Client: The target is a single-stranded DNA-binding protein from Betaproteobacteria: MITALVTGKLAALAQSRSDGPSGRPFVTARLQVRQDAGDFVAVFASAADPAVMRTLLEAEPGATLTLGGELVASVWMPEDGSPVRPSLRLHADQVTVLRPSRRRVRQLREKGEVSS

The starting antibody Fv, numbered sequentially along each chain, is: VH: QVQLVQSGAEVKKPGASVKVSCKASGYTFTDHAINWVRQAPGQGLEWMGWINPKDGRTNYAQKVQGRVTMTADTSTSTAYMDLRSLRSDDTAVYYCARFISYYGLYFGDNRAVWGQGTTVTVSS VL: DIVMTQTPLSLSVTPGQPASISCKSSQSLLNDYYILLLYWYLQKPGQPPQLLIYEASNRASGVPDRFSGSGSGTDFTLKISRVEAEDVGIYYCMQLKKGPYTFGQGTKVEIK

This is the structural model for those sequences.
């Protein structure tokens, strides 16, 4: 078992799902993770803890998040002709928002500016 | 700006071959497959195959298997589609396209891009 | 092969009225990452196809919010809340779940 903390940007809106084998609700999220060489690694996260799910669903693309949980690594060989890449799946049970999206920052500034 | 620019229109006789080029710019050519799609006059879209420019892997639609060769030249960022033994029902507009890969969203690249199309007319 | 079936094949709409196009696939388009690999394209007269919706429900960059996509598994819908003159053309659904990649037959949308 690999336990990891992964920090990256939310690449697309997180999605609420219930179509897994158990039928119970979960959330999926796609993270863009920068590496030291300037390359990006994709991390596919899922979460079933209600607090983690809520945080992911409220986050917007471009937000910087740290997710913690069990990491499963494999090789992804896409059938669409895309290059062979790592498959990094994270079963997240922790989340922290480090930096809101630029859109979220603008919304917070506009609320502060209304008090003028 | 991501662009795919194709070679010009071709008129061919049955039995001939045609080679259509597709020059990519504005992105890392080896990071994305190039798909070829054709459209006969008044008809829908038909996928012909893809090429992975990084390693040269290809996948061809069964209907054109054995008559098509797709290649890529990474030094010029250009993909090629060579269709042999042309028939009149190969008359179509041929597109190269970069589709959105769900994996590409992890790299912030969610752009679908199509070439302008290349008209190939096969007439006796 | 995954067969993609669109209905209707032709649609004549009064400007400002809604339109809805159905696309059904012969197999589920959900992948192992719970992503629906269904795409909607518009081909305007004399132009290459342009992407409207990716992964069933996400608008491509620059696409007006009057376009929306929905669906699950094998049943997908494209909705245009208020059809405008610039929306005229042929709409295609496309799947990227399994090769060979396939398109629906197309739905021609015109203004009456």
């Amino acid at each position: 078992m690999i336990t990891a903390l992964v920090t990256g940007k939310l690449a697309a809106l997180a999605q609420s799902r219930s179509d897994g084998p158990s039928g119970r609700p979960f959330v999926t999220a796609r993270l863009q993770v920068r590496q030291d060489a300037g390359d990006f690694v994709a991390v596919f996260a899922s979460a079933a803890d209600p607090a983690v799910m809520r945080t992911l669903l409220e986050a917007e693309p471009g937000a910087t998040l740290t997710l913690g949980g069990e990491l499963v690594a494999s090789v992804w060989m896409p059938e669409d002709g895309s290059p062979v890449r790592p498959s990094l799946r994270l079963h997240a049970d922790q989340v922290t928002v480090l930096r809101p999206s630029r859109r979220r920052v603008r919304q917070l500034r506009e609320k502060g500016e209304v008090s003028s | 700006q991501v662009q795919l620019v194709q070679s010009g229109a071709e008129v061919k006789k049955p039995g001939a071959s045609v080679k259509v080029s597709c020059k990519a710019s504005g992105y890392t050519f080896t990071d994305h497959a190039i798909n070829w799609v054709r459209q006969a006059p008044g008809q829908g879209l038909e996928w012909m195959g893809w090429i992975n420019p990084k390693d040269g892997r290809t996948n061809y639609a069964q209907k054109v298997q054995g008559r098509v060769t797709m290649t890529a030249d990474t030094s010029t960022s250009t993909a090629y589609m060579d269709l042999r033994s042309l028939r009149s029902d190969d008359t179509a507009v041929y597109y190269c396209a970069r589709f959105i890969s769900y994996y590409g969203l992890y790299f912030g690249d969610n752009r679908a891009v199509w070439g302008q199309g290349t008209t190939v007319t096969v007439s006796s | 092969d995954i067969v993609m079936t669109q209905t209707p094949l032709s649609l004549s709409v009064t400007p400002g009225q809604p339109a809805s196009i159905s696309c059904k696939s012969s197999q589920s388009l959900l992948n192992d990452y719970y992503i629906l690999l269904l795409y909607w394209y518009l081909q305007k007269p004399g132009q290459p196809p342009q992407l409207l919706i990716y992964e069933a429900s996400n608008r491509a960059s620059g696409v007006p919010d009057r376009f929306s996509g929905s669906g699950s598994g094998t049943d997908f819908t494209l909705k245009i809340s208020r059809v405008e003159a610039e929306d005229v053309g042929i709409y295609y659904c496309m799947q990227l779940k399994k090769g060979p990649y396939t398109f629906g037959q197309g739905t021609k949308v015109e203004i009456k």

Consultant: The structures and outcomes we discuss all come from computational predictions assessed at the interface, not from measurements.

Client: Does VH Y103W give this binder better predicted affinity than the starting design has?

Consultant: No, predicted affinity is about equal. In CDR-H3, the tyrosine rests against target W76. The larger tryptophan keeps that contact and also reaches target A42, P78 and R85, but covering more surface brings no evident benefit. The starting design remains the parent.

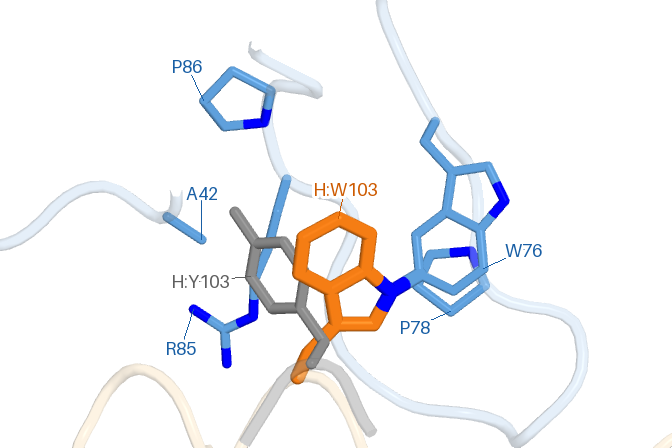
VH Y103W beside target A42, W76, P78 and R85, with the old side chain gray, the new one orange and target residues blue. In every panel, a dashed line is a polar contact in that particular model; a bond that most other predictions lack is treated as absent in the text.

Client: What is your best estimate of how VL Y34D with VL E55Q affects binding?

Consultant: The pair weakens it, by this estimate. In the parent, VL Y34 in CDR-L1 lies against target R17, D19 and F26, and its backbone hydrogen-bonds to R17. VL E55 in CDR-L2 forms a salt bridge with target R30. The variant has no reliable pose, so its contacts are unknown. Losing either the ring or the charge pairing could be responsible, and neither replacement is kept.

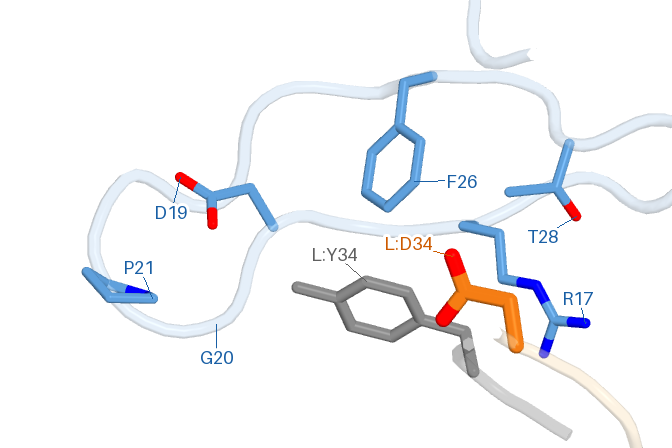
VL Y34D with target R17, D19 and F26.

Client: What's the predicted binding outcome of VH R57P?

Consultant: No meaningful shift. This CDR-H2 arginine only grazes target P78, G81 and S82, and proline makes no lasting contact. Nearby, VH N52 trades its hold on target G81 for contact with P83, while the backbone of VH A33 gains a hydrogen bond to target S82. Those changes may offset one another. The parent stays.

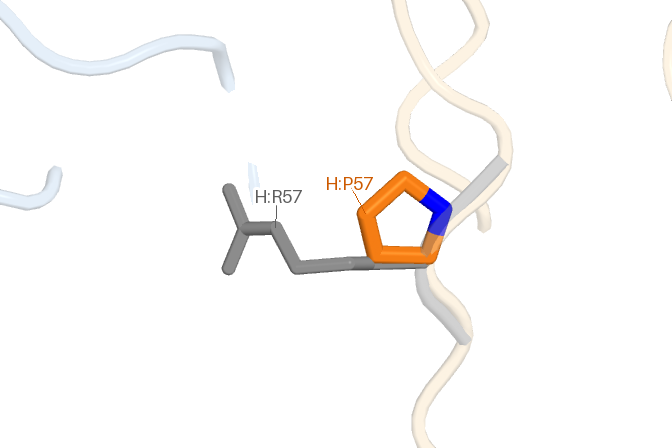
VH R57P, with the old binder laid onto the new pose and no target residue close enough to draw.

Client: What's the computed binding verdict on VL Y34T?

Consultant: Unfavorable: weaker predicted binding, so the tyrosine stays. Again the variant cannot be placed confidently on the target, and this time only one residue differs. I infer that a small polar side chain cannot replace the broad ring lying against target R17, D19 and F26.

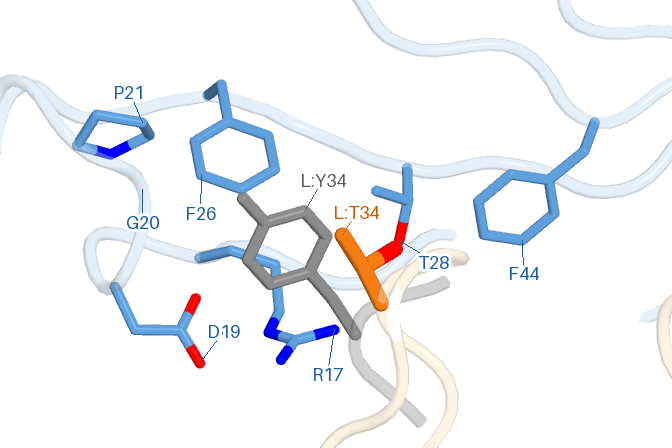
VL Y34T with target R17, D19, F26 and F44.

Client: Do VH Y106F and VL Y33S together make this binder stickier in the predictions?

Consultant: No, it is predicted to be about equally sticky. In CDR-H3, phenylalanine keeps the tyrosine's contact with target A42 and adds R30, V43 and F44. In CDR-L1, VL Y33 lies against target F44, W76 and R89 and hydrogen-bonds to S87, whereas serine merely brushes F44 and R89. VH S101 also loses its hydrogen bond to target D80. A gain may be masking a loss, and the parent is unchanged.

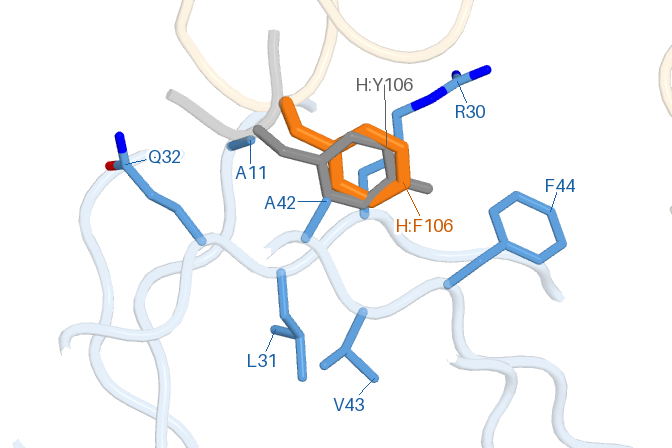
VH Y106F with target R30, A42, V43 and F44.

Client: Would you expect VH D55E to help this binder engage the target?

Consultant: Yes, it should help. The CDR-H2 aspartate has no consistent contact, while glutamate, with the same charge and a longer reach, just meets target V84. Its neighbor VH K54 loses contact with target P83. The extra length may suit this target loop, though so light a touch hardly explains the gain. This variant becomes the parent.

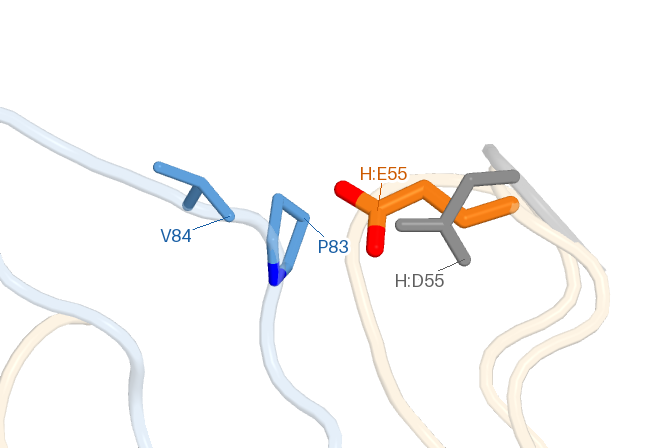
VH D55E with target P83 and V84.

Client: Does combining VH N52R and VL Y34F give better predicted affinity than the parent has?

Consultant: No, predicted affinity is far poorer, and no dependable pose emerges. In the parent, VH N52 in CDR-H2 sits against target G81 and hydrogen-bonds to its backbone, a close fit that a long arginine might disrupt. VL Y34 contacts target R17, G20 and F26, and phenylalanine keeps its ring but removes the hydroxyl. I cannot apportion the blame, and both are dropped.

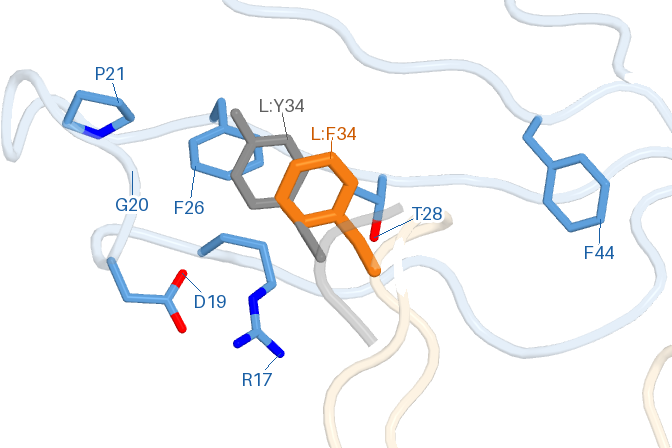
VL Y34F with target R17, G20 and F26.

Client: Could you estimate whether VH L105V strengthens, weakens or preserves binding?

Consultant: It strengthens it, by this estimate. Leucine and valine at this CDR-H3 position both lean on target R30, and VL Y34 picks up contact with target D19 in the variant. The shorter, branched valine may fit more neatly beside the arginine or steady its own loop, but the contacts leave the reason open. It joins VH D55E in the new parent.

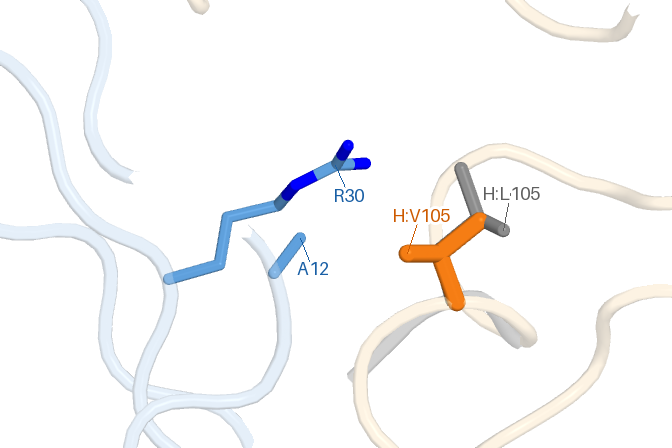
VH L105V with target A12 and R30.

Client: What's the modelled binding outcome of VL L30F plus VL Y33F?

Consultant: No appreciable shift. In CDR-L1, VL L30 only skims target R17 and D19, whereas phenylalanine settles against R17. VL F33 retains the tyrosine's contacts with target F44, W76 and R89, but without a hydroxyl it loses the hydrogen bond to S87. Elsewhere, VH R57 reaches target M77, VH S101 bonds to target S82, and VL Y34 swaps target D19 for F44. The S87 bond seems dispensable in this setting. The parent stays.

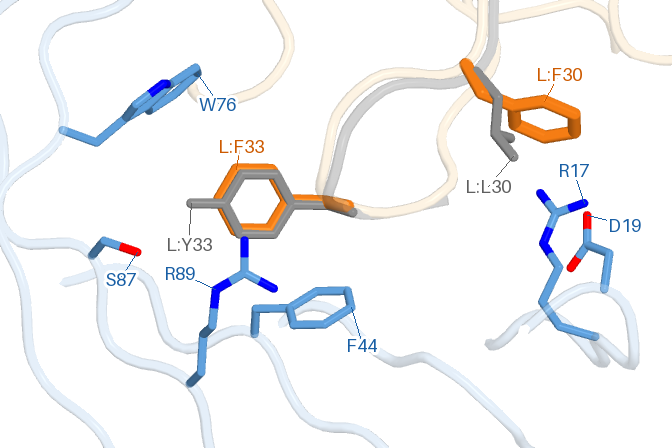
VL L30F and VL Y33F with target R17, D19, F44, W76, S87 and R89.

Client: What's the predicted binding verdict on VH Y106E with VL L30W?

Consultant: Strongly unfavorable: much weaker predicted binding. VH Y106 covers target R30, L31, A42 and V43. Glutamate lies along F40, V41 and A42 instead, with a backbone hydrogen bond to F40 and a salt bridge to R85. VL W30 rests on target Q15 and R17. Meanwhile, VH F107 loses target Q32 and F40, and VL Y34 loses its backbone bond to R17. The new contacts apparently fail to repay the disturbed aromatic packing, though either replacement could be the cause. Neither is kept.

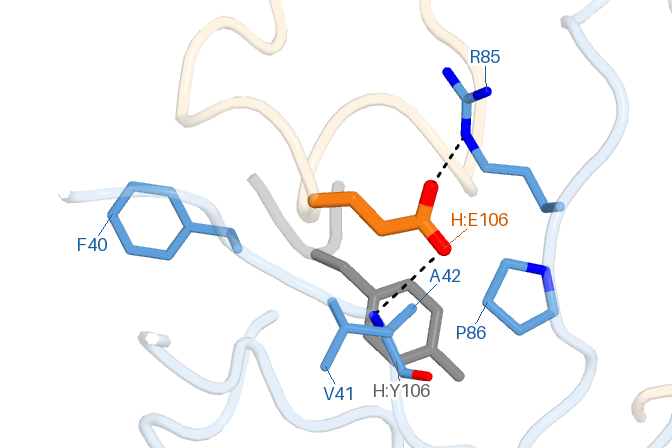
VH Y106E with target F40, V41, A42 and R85, the old binder laid onto the new pose.

Client: Is VL Y33L predicted to make this binder stickier?

Consultant: No, less sticky in the prediction, so the parent stands. Leucine still meets target F44 and R89 but gives up W76 and the hydrogen bond to S87. VH Y102 also loses its packing against target R30, although VL D32 gains a salt bridge to target R89. A flat ring may suit this patch better than a branched chain. It isn't an absolute requirement, since serine is tolerated alongside VH Y106F.

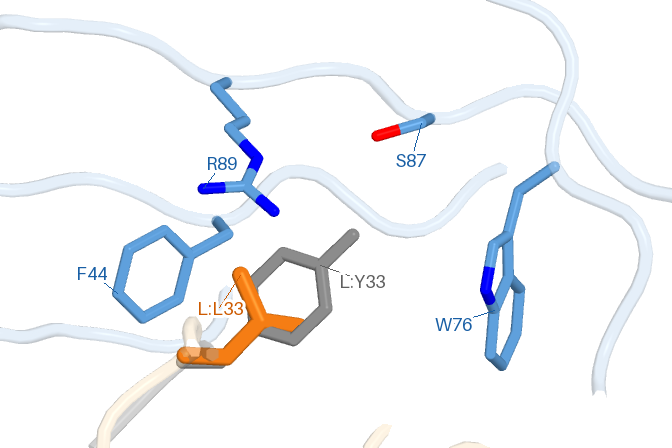
VL Y33L with target F44, W76, S87 and R89.

Client: Would you expect VH E55W and VL I35D together to help engagement?

Consultant: No, they should hinder it severely. Tryptophan loses the glutamate's light touch on target V84 and finds no stable partner. In CDR-L1, aspartate exchanges the isoleucine's packing on target R30 for a salt bridge. VH V105 also comes off R30, VH Y106 off target L31, and VH R57 loses a bond to the target S82 backbone. R30 may need nonpolar cover more than another acid, but the two replacements can't be separated. Both are discarded.

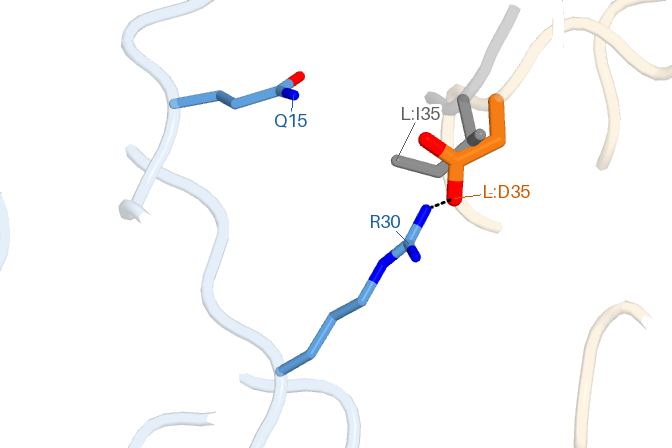
VL I35D with target Q15 and R30.

Client: Does VH F107G with VL Y33W improve on the parent's predicted affinity?

Consultant: No, predicted affinity is much poorer. VH F107 in CDR-H3 lies across target Q32, F40 and V41, and glycine leaves only faint contact with Q32 and F40. VL W33 touches target F44, S87 and R89, but lacks the tyrosine's W76 contact and S87 hydrogen bond. Stripping a ring from a largely hydrophobic patch is a plausible cause, though the bulky tryptophan may contribute. The parent is retained.

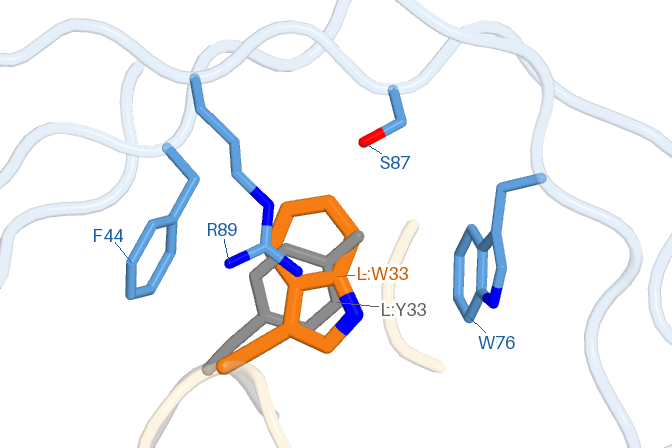
VL Y33W with target F44, W76, S87 and R89.

Client: What is your best estimate of how VL Y33F with VL K97R affects binding?

Consultant: The pair strengthens it, by this estimate, and both enter the parent. Phenylalanine stays against target F44 and R89 while giving up W76 and the S87 bond. In CDR-L3, neither lysine nor arginine has a persistent target contact. VH R57 gains target M77 and VH S101 bonds to target S82, while VL Y34 loses its backbone bond to R17. Those same gains appear in the neutral pairing of VL Y33F with VL L30F, so the contacts don't settle which replacement helps.

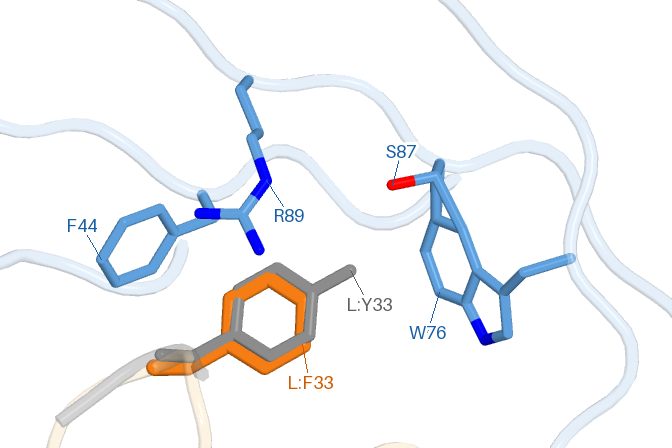
VL Y33F with target F44, W76, S87 and R89.

Client: What's the computed binding outcome of VH Y102D?

Consultant: A reduction, so the tyrosine stays. This CDR-H3 residue rests on target R30 and hydrogen-bonds to it through its own backbone. Aspartate only grazes target R30 and W76. CDR-H2 loosens too, as VH N52 and VH E55 lose their bonds to the backbone of target S82 and V84. An opposite charge seems a poor substitute for a ring against this arginine.

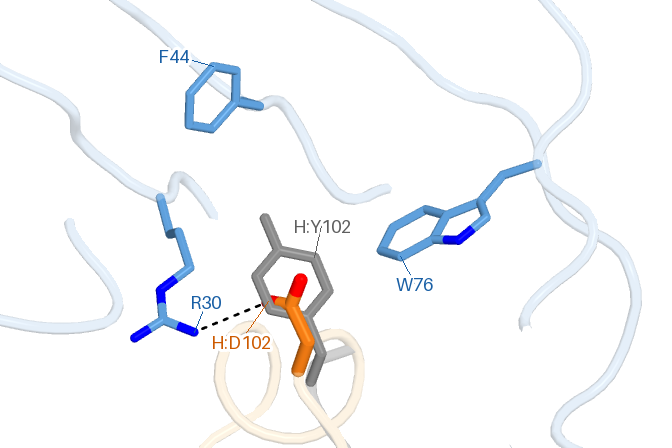
VH Y102D with target R30, F44 and W76.

Client: What's the modelled binding verdict on VL D32Y?

Consultant: Very unfavorable: far weaker predicted binding. The CDR-L1 aspartate is only lightly in touch with target R89, and tyrosine presses against it. VL Y34 regains its backbone bond to target R17, but VH Y103 loses target W76. Removing a negative charge near R89, or adding bulk there, may be costly, although the contacts don't explain so large a drop. The aspartate stays.

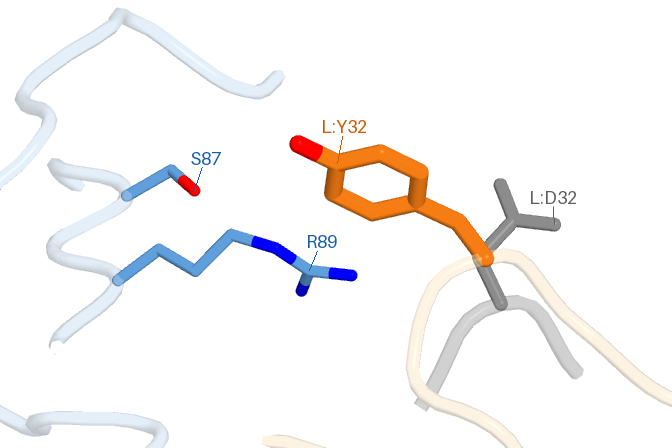
VL D32Y with target S87 and R89.

Client: Are VH Y106D and VL F33G together predicted to make this binder stickier?

Consultant: No, far less sticky by this prediction, with no trustworthy pose. In the parent, VH Y106 covers target R30, L31 and A42 and bonds through its backbone to Q32, while VL F33 meets target F44 and R89. Removing both rings probably takes away too much packing, though their shares are unknown. The parent stays.

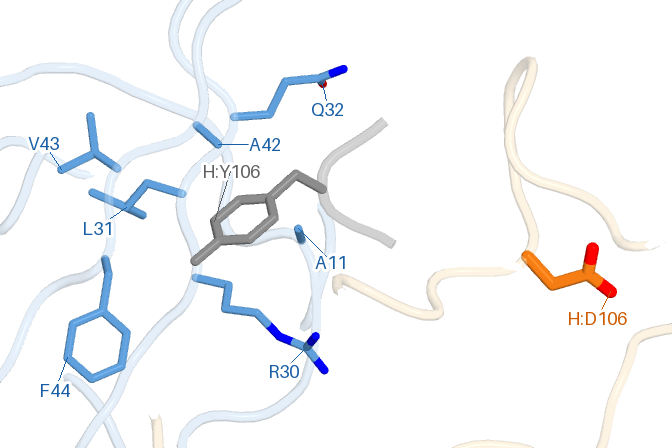
VH Y106D with target R30, L31, Q32 and A42, the variant laid onto the parent's pose.

Client: Which design comes out best overall?

Consultant: The one carrying VH D55E, VH L105V, VL Y33F and VL K97R. It is predicted to bind far better than the start, with a confidently modelled interface.

Its sequence is: VH: QVQLVQSGAEVKKPGASVKVSCKASGYTFTDHAINWVRQAPGQGLEWMGWINPKEGRTNYAQKVQGRVTMTADTSTSTAYMDLRSLRSDDTAVYYCARFISYYGVYFGDNRAVWGQGTTVTVSS VL: DIVMTQTPLSLSVTPGQPASISCKSSQSLLNDFYILLLYWYLQKPGQPPQLLIYEASNRASGVPDRFSGSGSGTDFTLKISRVEAEDVGIYYCMQLRKGPYTFGQGTKVEIK

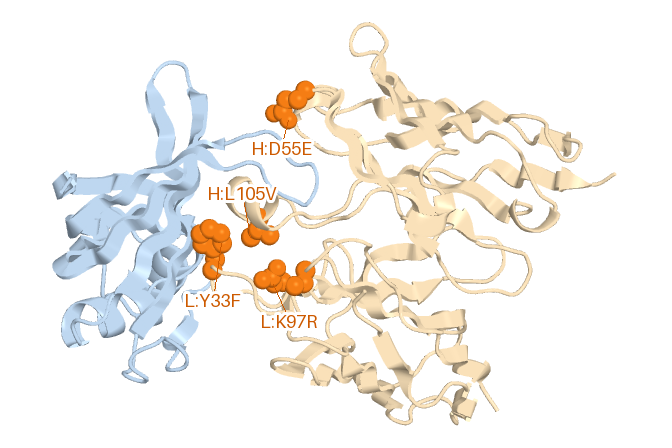
The whole final complex, with the target pale blue, the binder pale orange and side chains that differ from the start as orange spheres.

Client: What does this target want from a binder?

Consultant: The predictions favor aromatic and nonpolar cover over its strands. Target R30 is a hub, met by VH Y102, VH V105, VH Y106 and VL I35, with VL E55 supplying a salt bridge. Valine does better than leucine at VH 105. Rings at VH 106 and VH 107 cover the stretch around target L31, Q32 and F40 to A42, and tyrosine or tryptophan serves at VH 103 against W76. On VL, they favor tyrosine at 34 against target R17 and F26, phenylalanine or tyrosine at 33 against F44 and R89, and aspartate at 32.

The target loop from M77 to V84 is held largely by hydrogen bonds to its backbone, from VH W50, VH N52, VH E55, VH R57 and VL Y101. Glutamate is favored over aspartate at VH 55, where it reaches V84.

The predictions argue against a small polar residue at VL 34, aspartate at VH 102, leucine at VL 33 and tyrosine at VL 32. Acids at VH 106 or VL 35, glycine at VH 107 and arginine at VH 52 are also suspect, though each appears only in a pair. Overall, they favor conservative replacements that preserve the packing over trading it for a new salt bridge.